Redesigning an antibody Fv against Q9V1V9

The target was the protein with UniProt accession Q9V1V9: MSFVVIITGIPGVGKSTITRLALQRTKAKFKLINFGDLMFEEAVKAGLVNHRDEMRKLPLEIQRDLQMKVAKKISEMARQQPILLDTHATIKTPHGYLLGLPYEVIKTLNPNFIVIIEATPSEILGRRLRDLKRDRDVETEEQIQRHQDLNRAAAIAYAMHSNALIKIIENHEDKGLEEAVNELVEILDLAVKEYA

The starting Fv, numbered sequentially along each chain, was: VH: QVQLVQSGAEVKKPGASVKVSCETSGYTFTSYGISWVRQAPGHGLEWMGWISAYNGNTNYAQKLQGRVTMTTDTSTSTAYMELRSLRSDDTAVYYCARGRFYYYGMDVWGQGTLVTVSS VL: DIQMTQSPSSVSASVGDRVTITCRASQGISSWLAWFQHKPGKAPKLLIYAASSLQSGVPSRFSGSGSGTDFTLTISSLQPEDFATYYCQQADSFPYTFGQGTRLEIK

This is the structural model for those sequences.
């Protein structure tokens, strides 16, 4: 059996902090995997790139092949250990939003949960503006909400092609970081019975 | 429609070189790799090597290292395999095959090129 | 280099028979194994990739299984057009290597 949890959220929702704290507290021994990191590792092995910034320059067909290889590797790893998969459900481009996980990739991953971390557009904007390392292309609050709406829609579409349950975890100021972490820990702790 | 069309049969003397071409069509050449595979009479399939049409990186079978060179020409969507210092046991049908980077496989094949090495 | 050993080297069978061909890798190759069909005078044809995935246009009577070092190709009901030589090939790491082949002959 396998237990795979996909965690997603647009930049600025606090996903990294929630993930780190939940992994410290869960009873299960999850392997945290960033999909893009494995993509880069495979591209280096194939001699396609030397540096991470070259990944976006790869032809779409090559990127799709790498995605399938990575999905298969994750599926095989999940047989031995529960997987927390950090990835983007959508990617904003100048010409629209790209879905991050094609159908065949989702089918191969076969996740149990798709966890969506959300926050208000104003909270997201505020966090992004405080990040000194961010680029100069800052989305408006309206664009942030639209991106978050599309991210949720993408996650629903992914769930329709798998047996995954969708869980939305809100990281609002009035709800607090601790409550969001506890919600994620509850999901992660379900993996204990699958590998017991 | 994906096609790989190879150059015609060749007869060579021992010590010579041969260069087989593989002209591709119906797909984006630079998004795939090309493998070269040969079969000598009475023998099985032998993988010779692979080249990325994206960046020209190669990997060769160890027994052929030093005698084989694989190249591509992106302007003509053509892959080439050159085998030098030919011997009689290099007599074979030589195939090119397109492969996805997913597993560096061979999903569409050329028709084959017979190379005969005889004195 | 990863050596691929096929068994049996040849098999005689009748139309309608179930045929099983095995392939063993000298080290673990995960699921990165392909099966090819090769008939005289024709190019090899991909049947199965990634151990168990059926290539588009290949009849469903062909199936593959296995992972790690031991792999199996099964033809569930042999047809006249299936008489050929079959090869496994590992695609886990360069250099890729083929098995020695299994000749499937009509009885």
């Amino acid at each position: 059996m396998s237990f795979v949890v996909i965690i997603t959220g647009i930049p600025g929702v606090g996903k990294s902090t929630i993930t780190r704290l939940a992994l410290q507290r869960t009873k299960a021994k999850f392997k945290l995997i960033n999909f893009g990191d494995l993509m880069f590792e495979e591209a280096v092995k194939a001699g396609l790139v030397n540096h991470r910034d070259e990944m976006r320059k790869l032809p779409l067909e090559i990127q799709r092949d790498l995605q399938m290889k990575v999905a298969k590797k994750i599926s095989e790893m999940a047989r031995q250990q529960p997987i927390l998969l950090d990835t983007h459900a959508t990617i904003k481009t100048p010409h629209g939003y790209l879905l991050g996980l094609p159908y065949e990739v989702i089918k191969t991953l076969n996740p149990n949960f798709i966890v969506i971390i959300e926050a208000t557009p104003s909270e997201i904007l505020g966090r992004r503006l405080r990040d000194l390392k961010r680029d100069r292309d800052v989305e408006t609050e309206e664009q942030i909400q639209r991106h978050q709406d599309l991210n949720r829609a993408a996650a629903i579409a992914y769930a329709m092609h798998s047996n995954a349950l969708i869980k939305i975890i809100e990281n609002h100021e009035d709800k607090g970081l601790e409550e969001a972490v506890n919600e994620l820990v509850e999901i992660l702790d379900l993996a204990v019975k699958e590998y017991a | 429609q994906v096609q790989l069309v190879q150059s015609g049969a060749e007869v060579k003397k021992p010590g010579a070189s041969v260069k087989v071409s593989c002209e591709t069509s119906g797909y984006t050449f630079t998004s795939y790799g090309i493998s070269w595979v040969r079969q000598a009479p009475g023998h099985g399939l032998e993988w010779m090597g692979w080249i990325s049409a994206y960046n020209g990186n190669t990997n060769y079978a160890q027994k052929l290292q030093g005698r084989v060179t694989m190249t591509t020409d992106t302007s003509t969507s053509t892959a080439y395999m050159e085998l030098r210092s030919l011997r009689s046991d290099d007599t074979a049908v030589y195939y090119c095959a397109r492969g996805r980077f997913y597993y560096y496989g061979m999903d569409v094949w050329g028709q084959g090129t017979l190379v005969t090495v005889s004195s | 280099d990863i050596q691929m050993t096929q068994s049996p080297s040849s098999v005689s069978a009748s139309v309608g028979d179930r045929v099983t061909i095995t392939c063993r890798a000298s080290q673990g190759i995960s699921s990165w194994l392909a099966w090819f069909q090769h008939k005289p005078g024709k190019a090899p044809k991909l049947l199965i990739y990634a151990a168990s995935s059926l290539q588009s246009g290949v009849p469903s009577r062909f199936s593959g299984s296995g992972s790690g070092t031991d792999f199996t190709l099964t033809i569930s009901s042999l047809q006249p057009e299936d008489f050929a030589t079959y090869y496994c090939q590992q695609a886990d790491s360069f250099p890729y290597t083929f098995g020695q082949g299994t000749r499937l002959e009509i009885k």

Every structure and outcome here came from computing and comparing predicted interfaces, and none was measured.

1. After VH Y54W and G99D, the predicted affinity was lower. VH Tyr54 had rested against the target's Leu48, Leu58, Pro59 and Ile62, a hydrophobic patch suited to an aromatic ring, while VH Gly99 had no stable contact. The mutant could not be placed reliably, and the starting design remained the current lead.

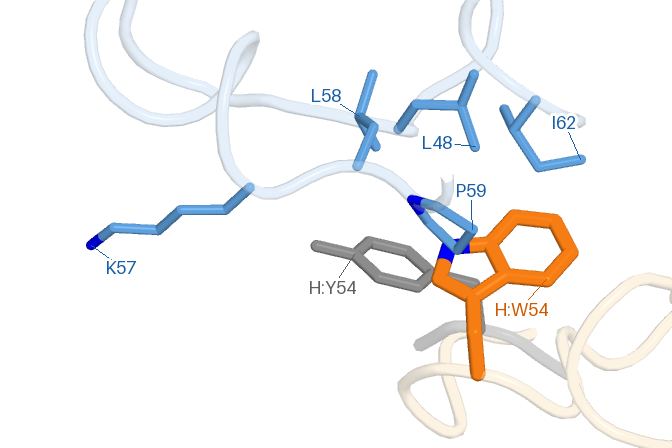
VH Y54W, with the old side chain gray, the new one orange, and target Leu48, Lys57, Leu58, Pro59 and Ile62 blue. Dashes in these pictures mark polar contacts in a single prediction; a bond that most other predictions lack is treated as absent in the text.

2. As long as VH G99D and Y104R were included, the binder was expected to underperform the current lead. VH Tyr104 had covered target Ala46, whose methyl group offers little to a charged arginine. No dependable binding mode emerged, and the two effects could not be separated.

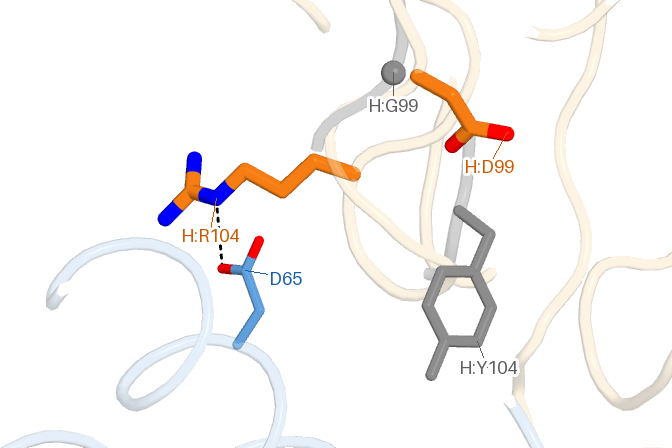
VH Y104R and G99D with target Asp65, the old binder laid onto the new pose.

3. Carrying VH G33Y and G99D, the binder was predicted to bind worse. Neither glycine had made a lasting contact with the target. Larger side chains may have crowded the loops, but the mutant's placement was too uncertain to tell.

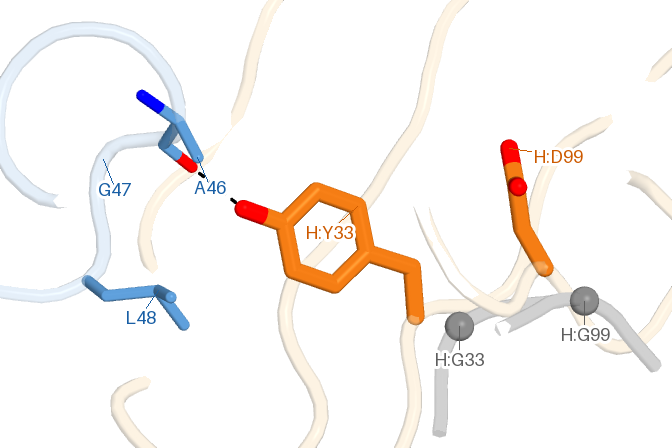
VH G33Y and G99D with target Ala46, Gly47 and Leu48.

4. For VH Y32E, the predicted outcome was a loss of affinity. The tyrosine had grazed target Glu61, so a glutamate may have brought two negative charges together. This mutant also lacked a well-defined pose.

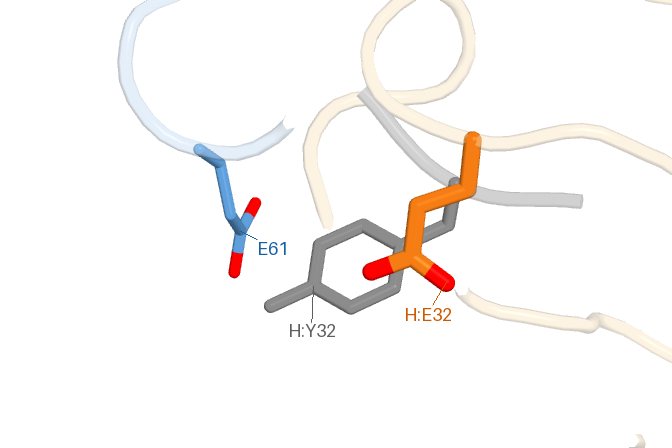
VH Y32E with target Glu61.

5. After VH G99V, the computed affinity was far higher, and this mutant became the current lead. Neither residue touched the target consistently, so direct contacts did not explain the gain. Valine restricts the backbone more than glycine and may have steadied CDR-H3.

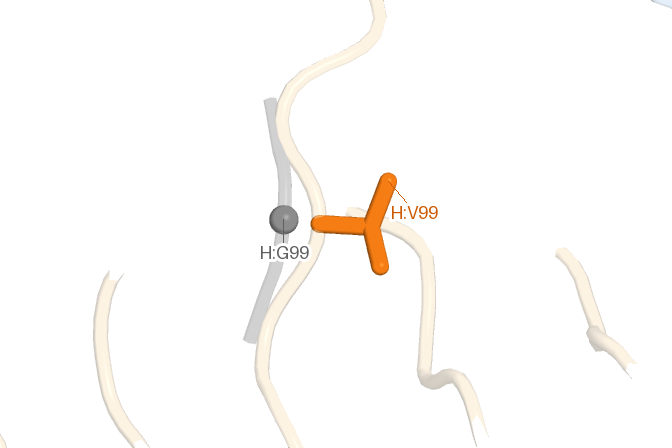
VH G99V, with no target residue near enough to be drawn.

6. With VH V99D and F101Y included, the binder was expected to fall far short of the current lead. VH Phe101 had lain against target Leu48 and Ile62, its backbone hydrogen-bonded to target Asp65. An added hydroxyl might have suited those nonpolar side chains poorly, but the helpful valine was gone too, and no reliable pose was found.

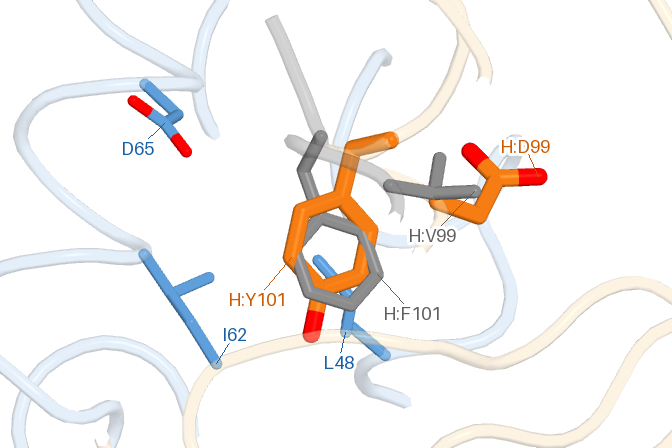
VH F101Y and V99D with target Leu48, Ile62 and Asp65.

7. Carrying VH S31N and V99D, the binder was predicted to bind far worse. VH Ser31 had touched and hydrogen-bonded to target Glu61. The uncertain placement left the asparagine's contacts unknown, and losing the valine may have accounted for much of the decline.

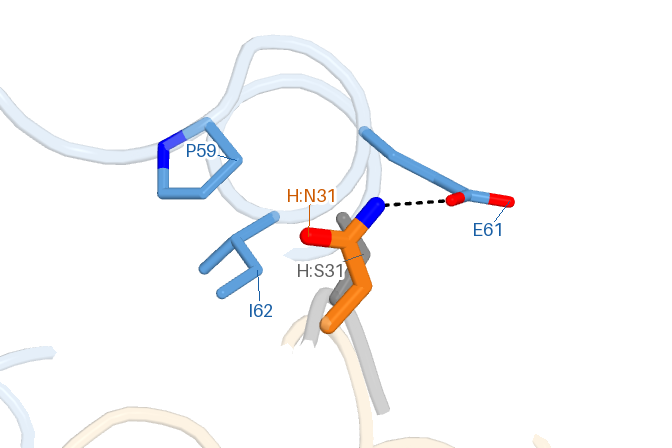
VH S31N with target Pro59, Glu61 and Ile62.

8. For VH G33H and V99D, the predicted outcome was a gain of affinity, and both entered the current lead. Where glycine had offered no side chain, VH His33 hydrogen-bonded to the backbone of target Ala46, while VH Asp99 made no stable contact. VH Trp50 also reached that alanine, and VH Tyr102 took over target Leu48 and Ile62 from VH Phe101. This mutant differed from the third only at VH position 33, so histidine was favored there over tyrosine.

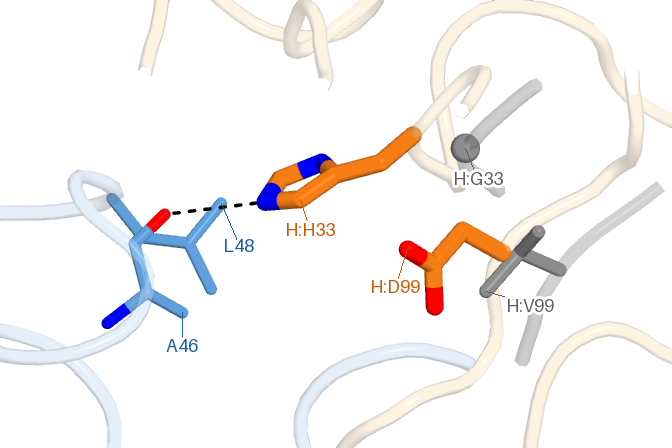
VH G33H and V99D with target Ala46 and Leu48.

9. After VH H33G with VL A91Y and F94Y, the modelled affinity was lower. The histidine's bond to target Ala46 disappeared. VL Ala91 had brushed target Lys69 and VL Phe94 had leaned on target Lys45, whereas neither tyrosine held a contact. VH Arg100 also approached target Arg64, a possibly repulsive pairing.

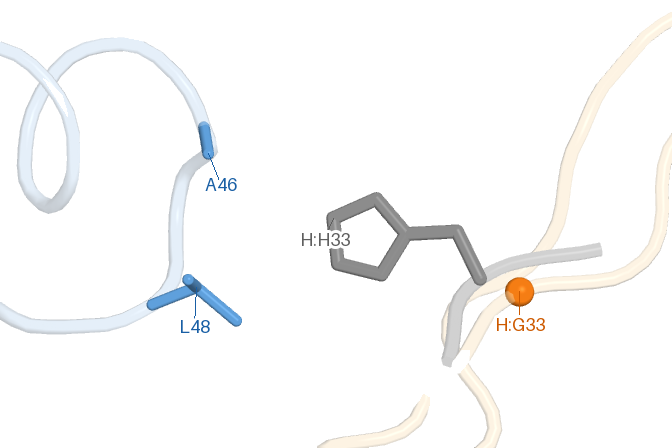
VH H33G with target Ala46 and Leu48.

10. As long as VH H33G and VL Y96W were included, the binder was expected to trail the current lead by a wide margin. Target Ala46 again lost VH His33 and Trp50 as partners, and hydrogen bonds to target Glu61 and Gly47 went too. New packing on target Leu48 apparently did not compensate. Neither aromatic residue at VL position 96 engaged the target steadily.

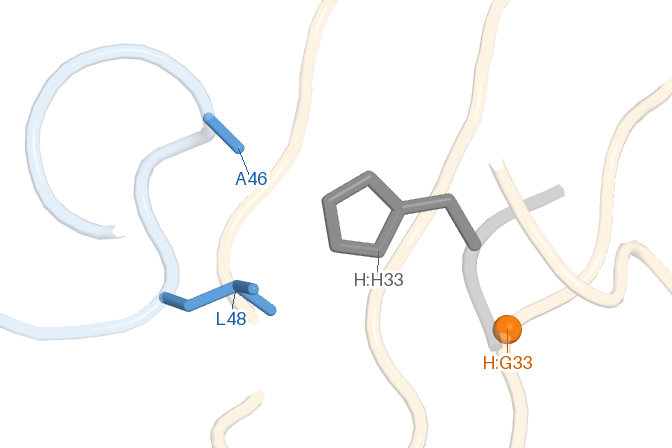
VH H33G with target Ala46 and Leu48.

11. Carrying VH H33G and VL F94W, the binder was predicted to bind far worse. It gave up the hydrogen-bonding histidine and enlarged the ring that had met target Lys45. Without a trustworthy pose or separate mutants, the loss could not be apportioned.

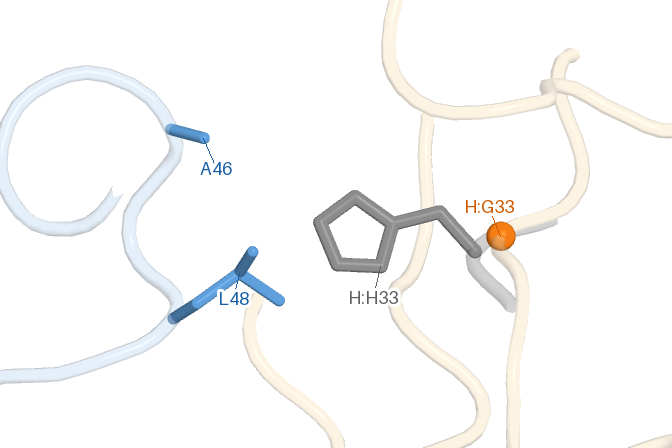
VH H33G with target Ala46 and Leu48.

12. For VH H33L and F101L with VL S31Y and Y96W, the predicted outcome was a slight gain of affinity, and all four joined the current lead. The pose shifted. VH Leu33 met target Ile62 in place of the histidine's backbone bond, and VH Leu101 lay against target Asp65 and Leu66, whereas the phenylalanine had covered target Ala46. VL Tyr31 traded the serine's hydrogen bond to target Glu76 for packing along target Lys72, and VL Trp96 had no regular partner. Added nonpolar contact may have just outweighed the lost hydrogen bonds.

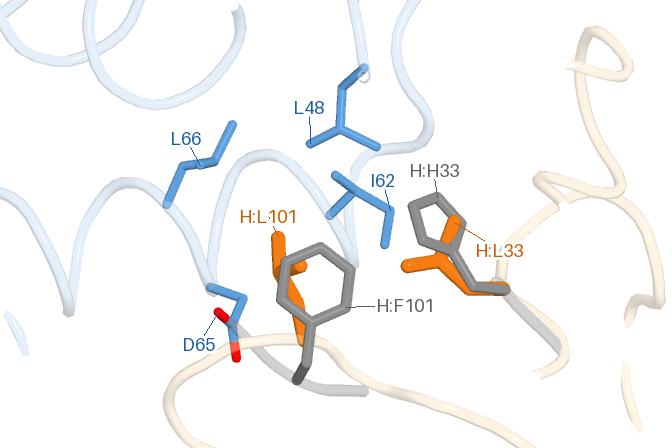
VH F101L and H33L with target Leu48, Ile62, Asp65 and Leu66, the old binder laid onto the new pose.

13. After VH S52T and N55S with VL Y31S, the predicted affinity was lower. VH Thr52 gained a faint contact with target Leu48, while VH Ser55 lost one. VL Ser31 only skimmed target Lys72 and Glu76, probably being too short to replace the ring. VH Asn57 also lost its bonds to the backbone of target Gly47 and Leu48.

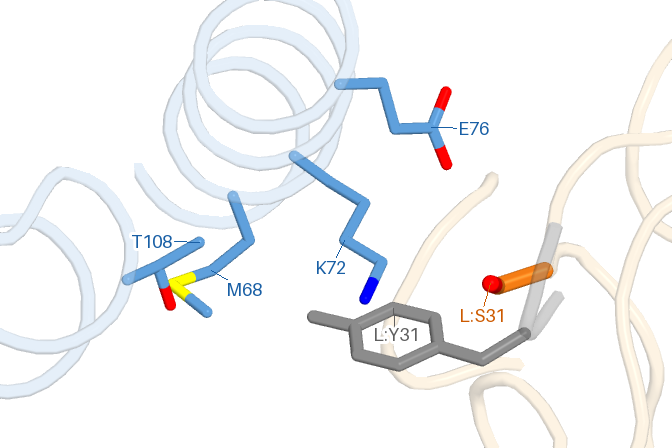
VL Y31S with target Met68, Lys72, Glu76 and Thr108.

14. With VH L33I and VL Y31S and W96Y included, the binder was expected to perform far below the current lead. Isoleucine kept the contact with target Ile62, and VL position 96 still had no steady one. Packing on target Lys72 faded at VL position 31, and VH Leu101 left target Leu66. Other contacts formed, however, so the size of the loss was not readily explained.

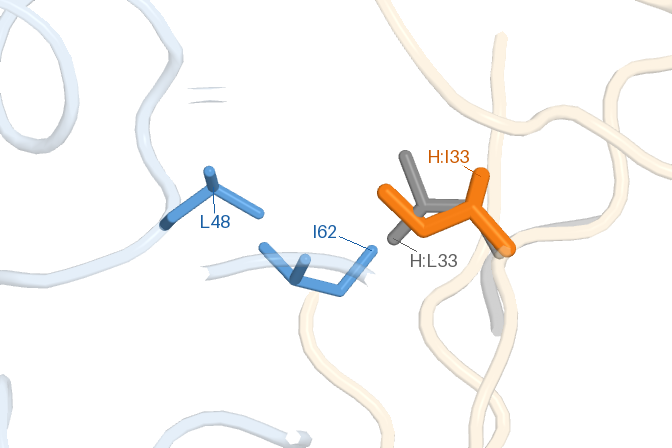
VH L33I with target Leu48 and Ile62.

15. Carrying VH S31T, Y54F and N57R, the binder was predicted to bind better and became the current lead. VH Thr31 settled against target Glu61, which the serine had only grazed. Lacking a hydroxyl, VH Phe54 gave up a bond to the backbone of target Lys57 and covered the target's hydrophobic Leu58, Pro59 and Ile62. VH Arg57 kept the asparagine's backbone bond to target Leu48, stretched along target Leu48 to Asn50, hydrogen-bonded to the latter and formed a salt bridge with target Glu54. Its length and charge plausibly helped, though no replacement here was tested alone.

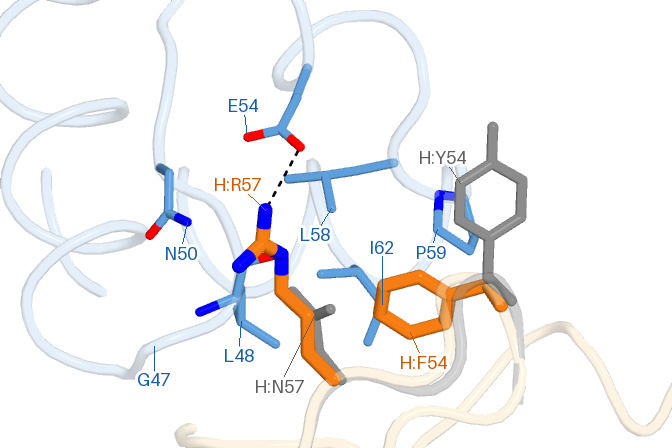
VH N57R and Y54F with target Gly47, Leu48, Asn50, Glu54, Leu58, Pro59 and Ile62.

16. For VL W32Q, the predicted outcome was a loss of affinity. The tryptophan had spanned target Met68, Lys69 and Lys72, whereas glutamine touched and hydrogen-bonded to target Lys69 alone. Methionine and the hydrocarbon stems of lysines suit a broad ring, and one polar bond apparently could not replace that coverage.

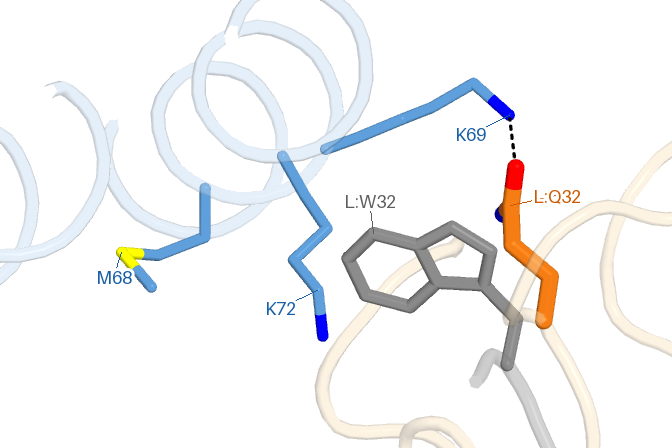
VL W32Q with target Met68, Lys69 and Lys72.

17. After VH R57L and VL Y31W, the computed affinity was lower. Leucine merely brushed the target loop from Gly47 to Asn50, forfeiting the arginine's hydrogen bonds and salt bridge. VL Trp31 kept target Lys72 and added target Met68, which suggested that the loss lay mainly with the leucine.

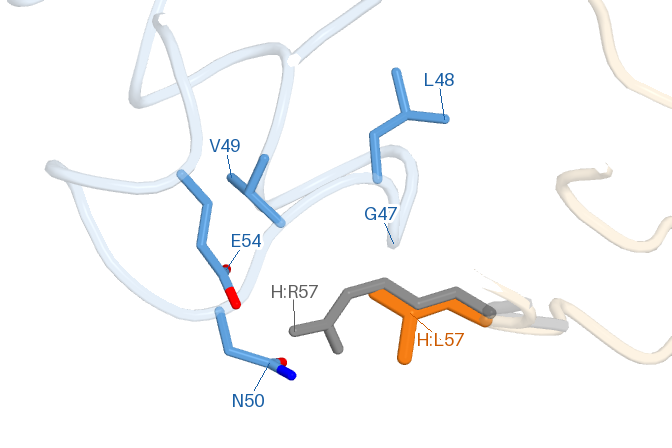
VH R57L with target Gly47, Leu48, Val49, Asn50 and Glu54.

The best design overall was mutant 15, which had a confidently modelled interface and was predicted to bind far better than the start. It carried VH S31T, G33L, Y54F, N57R, G99D and F101L, with VL S31Y and Y96W: VH: QVQLVQSGAEVKKPGASVKVSCETSGYTFTTYLISWVRQAPGHGLEWMGWISAFNGRTNYAQKLQGRVTMTTDTSTSTAYMELRSLRSDDTAVYYCARDRLYYYGMDVWGQGTLVTVSS VL: DIQMTQSPSSVSASVGDRVTITCRASQGISYWLAWFQHKPGKAPKLLIYAASSLQSGVPSRFSGSGSGTDFTLTISSLQPEDFATYYCQQADSFPWTFGQGTRLEIK

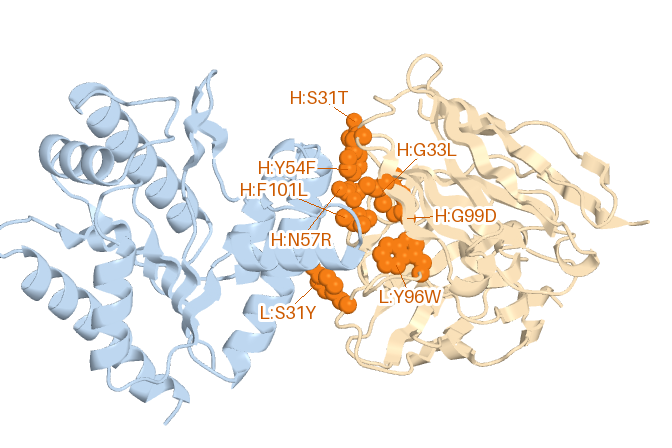
The final complex, with the target pale blue, the binder pale orange and the side chains that differ from the start as orange spheres.

So what did this target want? The predictions favored nonpolar side chains over its Leu48, Leu58, Pro59, Ile62 and Leu66, supplied by VH Trp50, Phe54 and Leu101. Beside them, they favored a long, positive residue at VH position 57 that could reach target Asn50 and Glu54. They also favored aromatic rings at VL positions 31 and 32, across target Met68, Lys69 and Lys72. Polar anchors completed the modelled interface: VH Asn55 and Asn59 to the target backbone, the backbone of VH Tyr102 and Tyr103 to target Asp65, VL Ser30 to target Glu76, and VL Asp92 to target Lys69.

The predictions disfavored glutamate at VH position 32, near target Glu61, and glutamine in place of VL Trp32. Mutants that enlarged VL Phe94 or removed VL Tyr31 or VH Arg57 also fell back, though always with other replacements present. Finally, VH positions 33 and 99 were best chosen together. Valine at 99 was favored with glycine at 33, while aspartate at 99 featured in improvements only with histidine or leucine at 33, and never with glycine, tyrosine or isoleucine.